# Editing a helical minibinder against an anti-anti-sigma regulatory factor

The binder covers a mostly helical surface of an anti-anti-sigma regulatory factor from Actinomycetes, where a leucine-rich patch is bordered by arginines and acidic side chains. Both helices of the 73-residue minibinder lie against this surface. All structures and outcomes here are computed predictions, and experiments might show something different.

Target sequence: MPADPTERSEAHAGKPALVMVLDEPLDLPALCAHLRRRLVETDAVQVICDVRRLTHPSTTTLDALARLQLTARRLGCRLWLHHPHPRLRALLELAGLSEVIPSKPP

Starting binder: MKKEEKKELALELLSIILKANSEVIEKFADAYEMLRSKDLSKEEKKKIKKKLKKKVKRLRKSLKGVREILLED

Each round edits the parent, meaning the best design so far.

## Round 1

Leu18Met + Leu70Tyr ranks far worse than the starting design. On the first helix, Met18 keeps target Leu62 but trades Asp63 for Leu97. On the second, Tyr70 still touches target Val100 and hydrogen bonds to Gln69 and Arg73. Binder Leu11 loses target Ala66, so the new side chains may disturb how the helices sit.

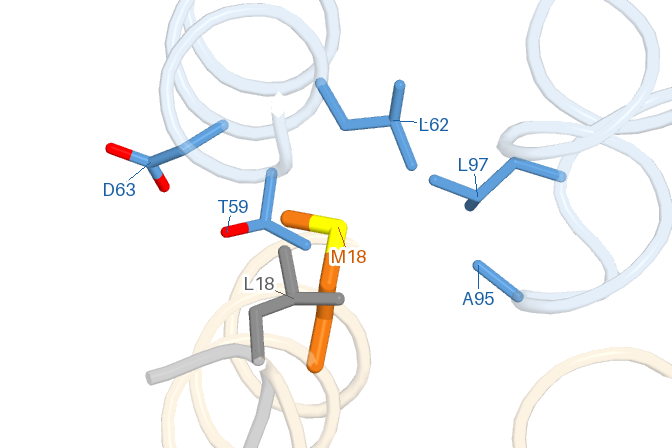
Leu18Met, with the old side chain gray, the new one orange, and target residues including Leu62, Asp63 and Leu97 blue. Only one of the repeated predictions is pictured each time, with dashes for its possible hydrogen bonds; a bond that most other predictions lack is treated as absent in the text.

## Round 2

Val56Arg is predicted to strengthen binding and gives a new parent. Valine at this second-helix position only rests on target Leu94, whereas arginine keeps that contact and adds a salt bridge to Glu93. Its long stem and charged tip probably suit a spot where hydrophobic surface meets an acid. The gain comes even though binder Arg67 loses its bridge to target Glu99.

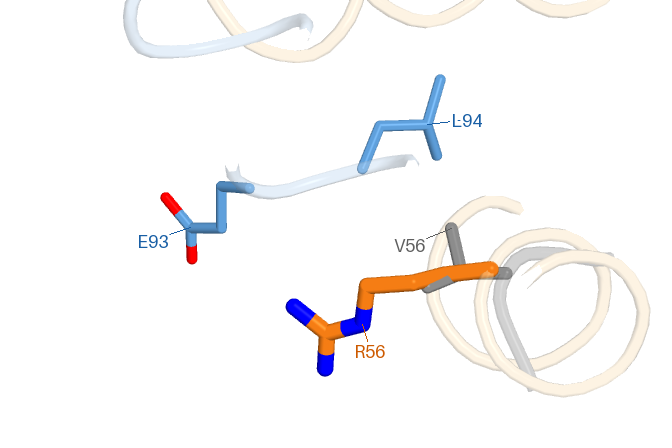
Val56Arg beside target Glu93 and Leu94.

## Round 3

Ile25Val + Arg56Lys leaves the modelled interaction about the same, so the parent stays. Val25 retains target Thr59 and Leu94 and adds Leu91, while Lys56 still pairs with target Glu93 and touches Leu94. Both edits preserve the character of the side chain, which may be why they are tolerated.

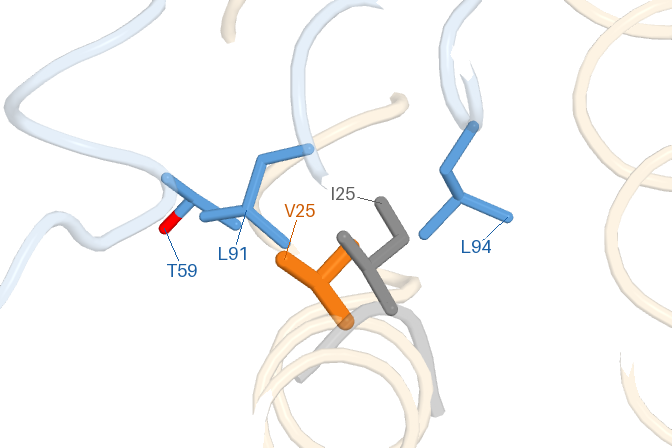
Ile25Val among target Thr59, Leu91 and Leu94.

## Round 4

Glu26Leu is expected to hurt binding. The parent's glutamate, on the first helix, only grazes target Ser58, Thr59 and Arg87, and leucine settles against Ser58. A bulky hydrophobic group seems a poor match for this polar edge.

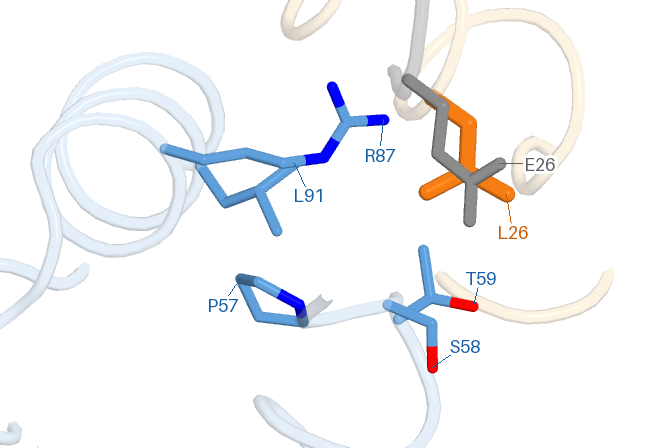
Glu26Leu near target Ser58, Thr59 and Arg87.

## Round 5

With Lys7Ser + Glu8Ser, the modelled interaction gets weaker. Ser7 still touches target Leu70 and removes a positive charge from beside target Arg73. However, Ser8 offers target Arg74 a hydrogen bond in place of a salt bridge, and binder Glu4 loses its bridge to the same arginine. The lost charge pairing plausibly outweighs any relief from repulsion.

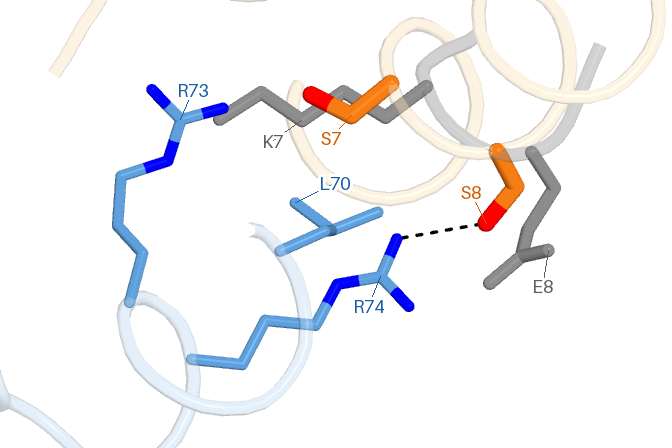
Lys7Ser + Glu8Ser facing target Leu70, Arg73 and Arg74.

## Round 6

Glu72Gln ranks level with the parent and is not kept. This residue in the binder's tail hydrogen bonds to target Arg73 through its backbone before and after the edit, so its side-chain charge appears to matter little.

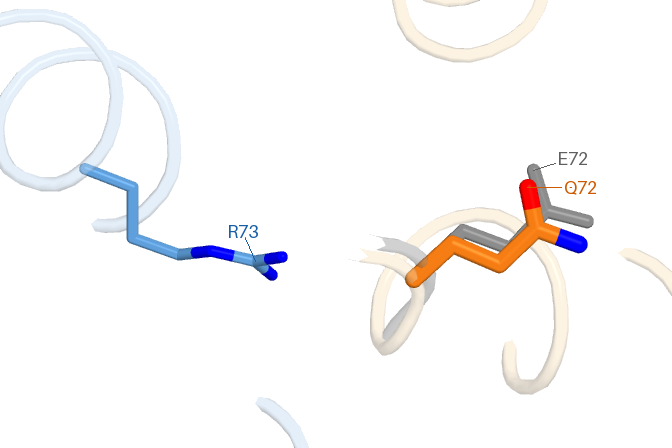
Glu72Gln next to target Arg73.

## Round 7

Glu33Asp is predicted to diminish binding. Late in the first helix, glutamate lightly brushes target His85, Pro86 and Arg87, whereas the shorter aspartate forms a salt bridge with Arg87. That looks like a gain, so the contacts do not explain the result.

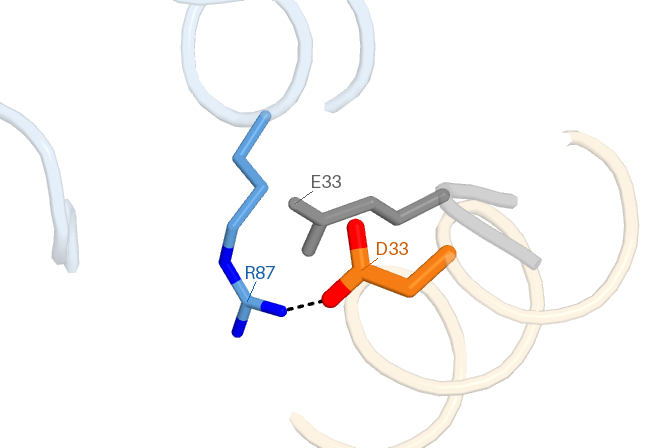
Glu33Asp by target Arg87, with the old binder laid onto the new pose.

## Round 8

Ser15Pro + Ile25Val + Arg60Gln makes the modelled interaction much weaker. Pro15 touches target Asp63 but gives up serine's hydrogen bonds to Asp63 and Arg67. Val25 packs as in round 3, and Gln60 hydrogen bonds to the target backbone at Leu94 as well as Glu93. Proline is the likeliest culprit because it disrupts helices, though this round does not isolate it.

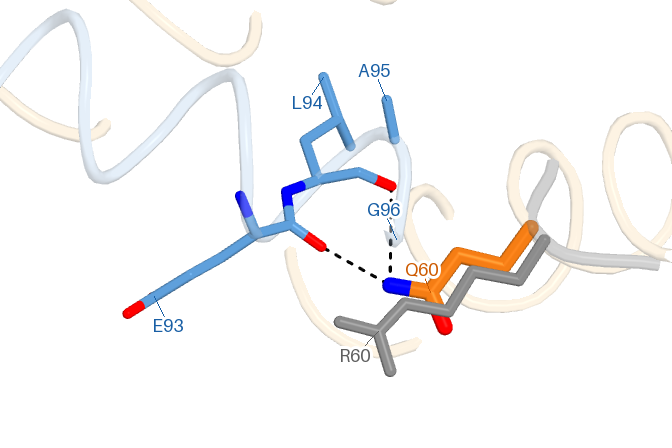
Arg60Gln along target Glu93, Leu94, Ala95 and Gly96.

## Round 9

Glu4Asp + Leu14Phe + Leu63Ala ranks far worse. In the parent, these binder residues meet target Arg74, Leu97 and Ala95, respectively. The variant cannot be placed reliably on the target, so its contacts are unknown. Enlarging one leucine while cutting back another could spoil the hydrophobic fit.

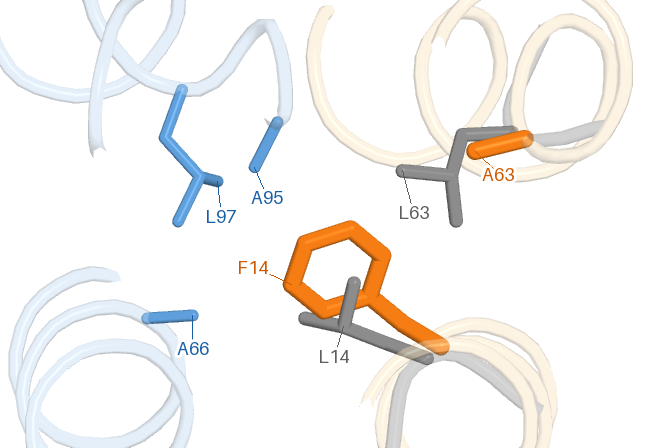
Leu14Phe + Leu63Ala with target Ala66, Ala95 and Leu97.

## Round 10

Predicted binding hardly moves with Ala29Val + Leu59Met, and the parent stays. Val29 adds target Arg87 to alanine's contact with Leu91, while Met59 keeps target Leu94 but lets go of Ala95. These shifts may be unimportant or may offset each other.

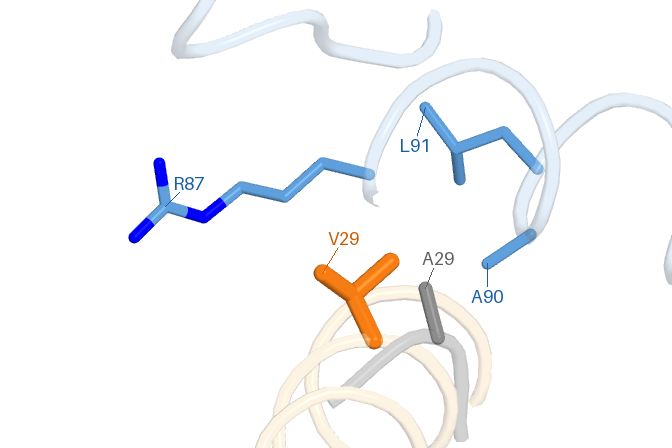
Ala29Val near target Arg87, Ala90 and Leu91.

## Round 11

Glu26Ala + Phe28Tyr ranks about the same and is set aside. Ala26 makes no lasting target contact, and Tyr28 adds target Ala90 while its ring stays on Leu94. Compared with round 4, this hints that removing Glu26 costs less than putting leucine there, although tyrosine could be masking a loss.

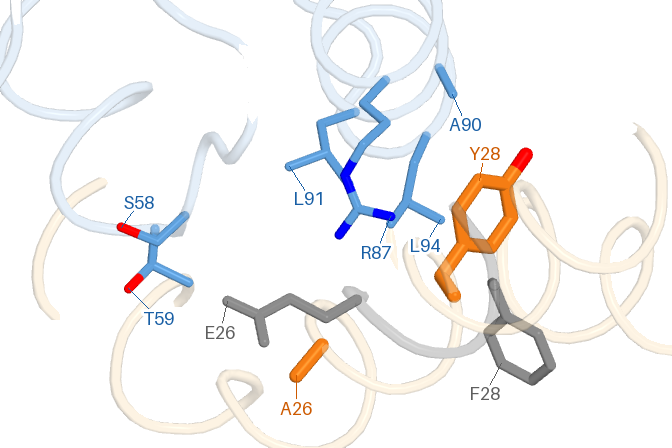
Glu26Ala + Phe28Tyr with target Thr59, Arg87, Ala90 and Leu94.

## Round 12

Lys7Gln + Phe28Tyr is predicted to boost binding, and both edits enter the parent. Gln7 keeps target Leu70, removes the like charge near Arg73 and hydrogen bonds to Arg74. Tyr28 lies on target Leu94, as phenylalanine did. A neutral amide plausibly suits this arginine-rich corner, but neither edit is tested alone. Other contacts shift too: binder Glu4 trades its salt bridge with target Arg74 for a backbone hydrogen bond.

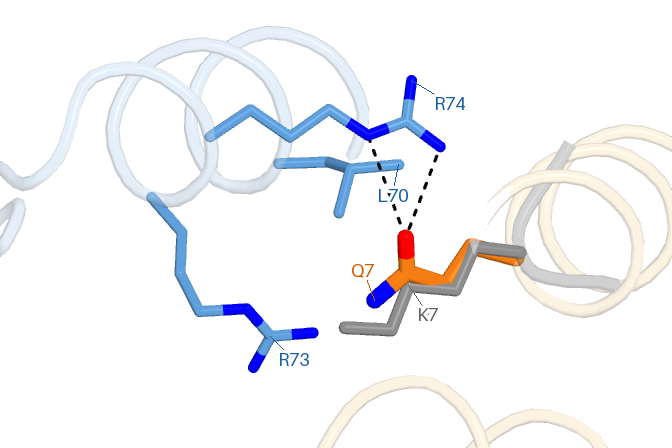
Lys7Gln beside target Leu70, Arg73 and Arg74.

## Round 13

Ser15Gln + Glu43Lys is expected neither to help nor to hurt, so it is not carried forward. Ser15 only skims target Asp63 and Arg67 in this parent, and the longer glutamine rests against Asp63. Binder position 43, on the second helix, has no stable target contact with either charge.

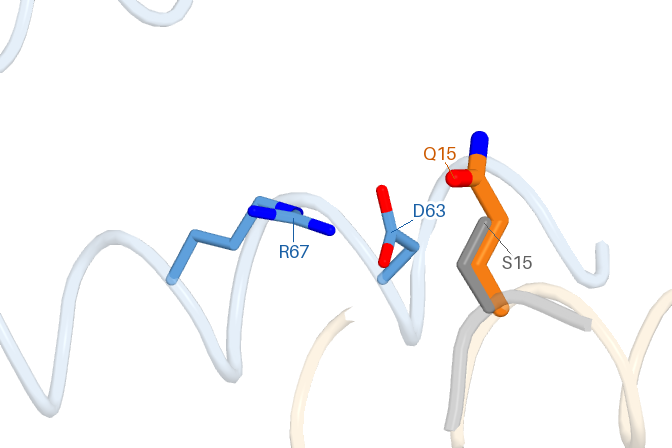
Ser15Gln facing target Asp63 and Arg67.

## Round 14

Leu18Met + Ile25Leu + Arg67Tyr is predicted to weaken binding greatly. Met18 adds target Ala95, and Tyr67 extends from target Gly96 to Ala95, Leu97 and Val100. Meanwhile Leu25 loses target Thr59 and Leu91, and binder Leu70 and Leu71 lose target Val100 and Glu99, respectively. The new contacts seem to come at the expense of established packing.

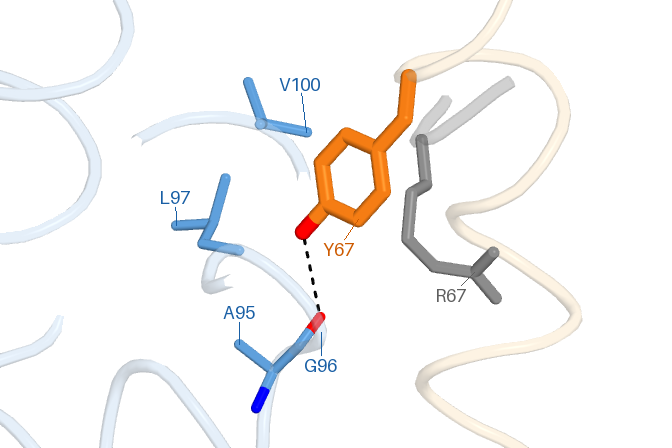
Arg67Tyr against target Ala95, Gly96, Leu97 and Val100.

## Round 15

With Glu8Asp + Leu71Ile, the modelled interaction is essentially unchanged, and the parent stays. Asp8 preserves the salt bridge to target Arg74, and Ile71 covers target Glu99 and Val100 as leucine did. The bridge to target Glu93 passes from binder Arg56 to Arg60.

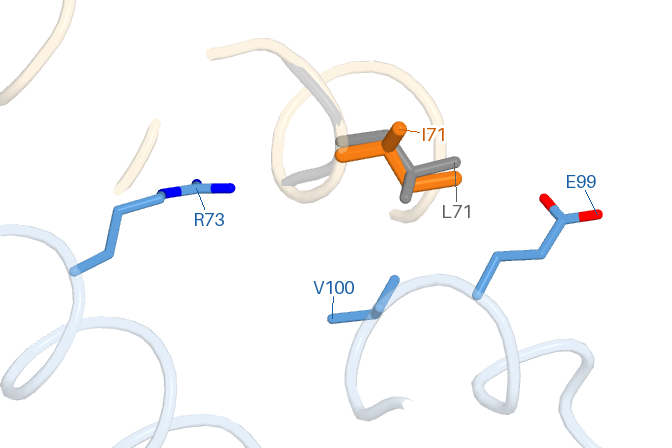
Leu71Ile near target Arg73, Glu99 and Val100.

## Round 16

Leu11Arg + Leu70Trp ranks far worse. Binder Leu11 nestles against target Ala66, Arg67 and Leu70. Arginine gains a salt bridge to target Asp63, but loses Ala66 and brings its positive charge close to target Arg67. Trp70 keeps leucine's contacts and now reaches target Ala66 itself. Repulsion, crowding or both could be responsible.

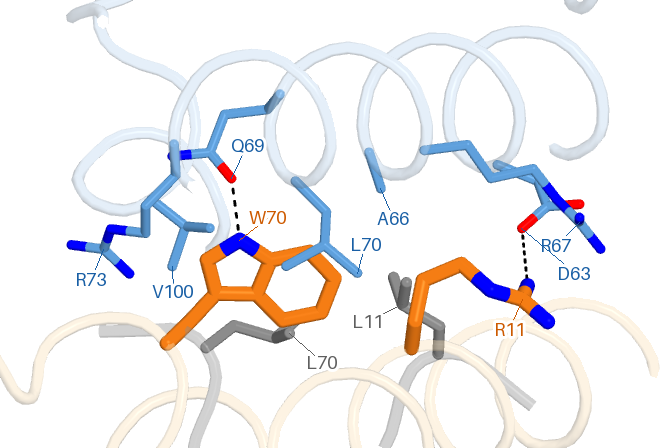
Leu11Arg + Leu70Trp among target Asp63, Ala66, Arg67, Leu70 and Val100.

## Round 17

Ala29Tyr + Leu70Ile is expected to hurt binding badly. Tyr29 touches target Arg87, as alanine does in this parent, but binder Glu26 and Asp30 lose their salt bridges to it, perhaps because the ring intrudes. Ile70 is left with only faint contact with target Arg73 and Val100. Either end of the interface could account for the drop.

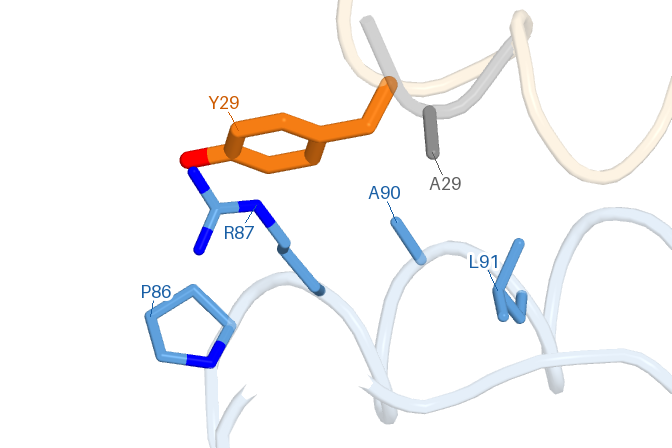
Ala29Tyr beside target Pro86, Arg87, Ala90 and Leu91.

## Round 18

With Ser15Gln + Leu59Met + Arg60Gln, the modelled interaction gets stronger, and all three edits are kept. Gln15 leans on target Asp63, and Met59 holds target Leu94 while releasing Ala95. Gln60 retains arginine's hydrogen bond to the backbone of target Glu93 and its contact with Gly96. Binder Leu14 also regains target Leu97, lost in round 12. Each edit has appeared in a combination that did not improve on its parent, and the contacts single out none as the cause.

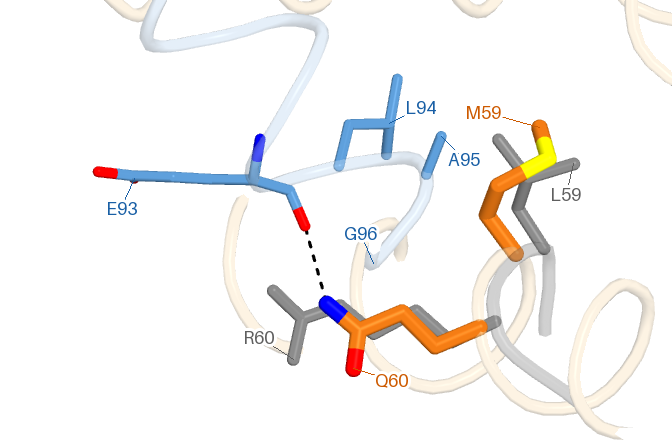
Leu59Met + Arg60Gln along target Glu93, Leu94, Ala95 and Gly96.

## What the target wants

The best design comes from round 18 and ranks far better than the start, with a confidently predicted interface. It carries Lys7Gln + Ser15Gln + Phe28Tyr + Val56Arg + Leu59Met + Arg60Gln.

Final binder: MKKEEKQELALELLQIILKANSEVIEKYADAYEMLRSKDLSKEEKKKIKKKLKKKRKRMQKSLKGVREILLED

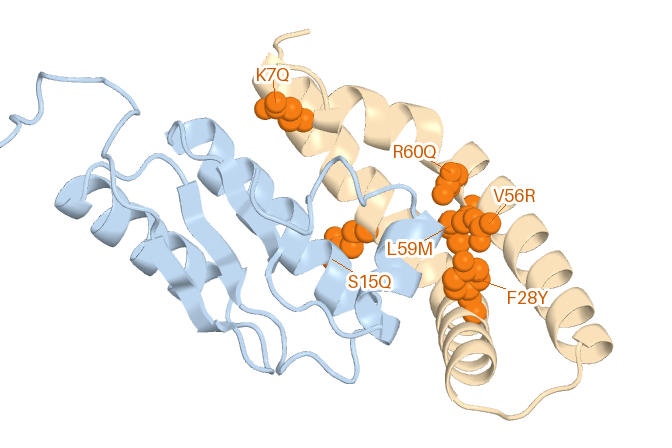
The final complex, with the target pale blue, the binder pale orange, and side chains that differ from the start as orange spheres.

The predictions favor a core of medium-sized aliphatic side chains. Binder leucines 11, 14, 18, 63 and 70 cover target residues including Leu62, Ala66, Ala95, Leu97 and Val100. Every variant altering one of these leucines ranks far worse, though always with several edits at once. Around target Leu94, the favored binder residues are isoleucine or valine at 25, an aromatic ring at 28, and methionine or leucine at 59.

At the rim, the predictions favor polar groups matched to their neighbors. The clearest case is a long, positive side chain at binder position 56, spanning target Leu94 and Glu93. An acid at 8 and glutamine at 7 suit target Arg74, while binder Glu26, Asp30 and Glu33 pair with target Arg87. Glutamines at binder positions 15 and 60 are favored in combination with Met59.

The predictions disfavor leucine at binder position 26 and aspartate at 33. On evidence from combined edits, they also argue against proline at 15, arginine at 11, and large rings at 14, 29, 67 or 70.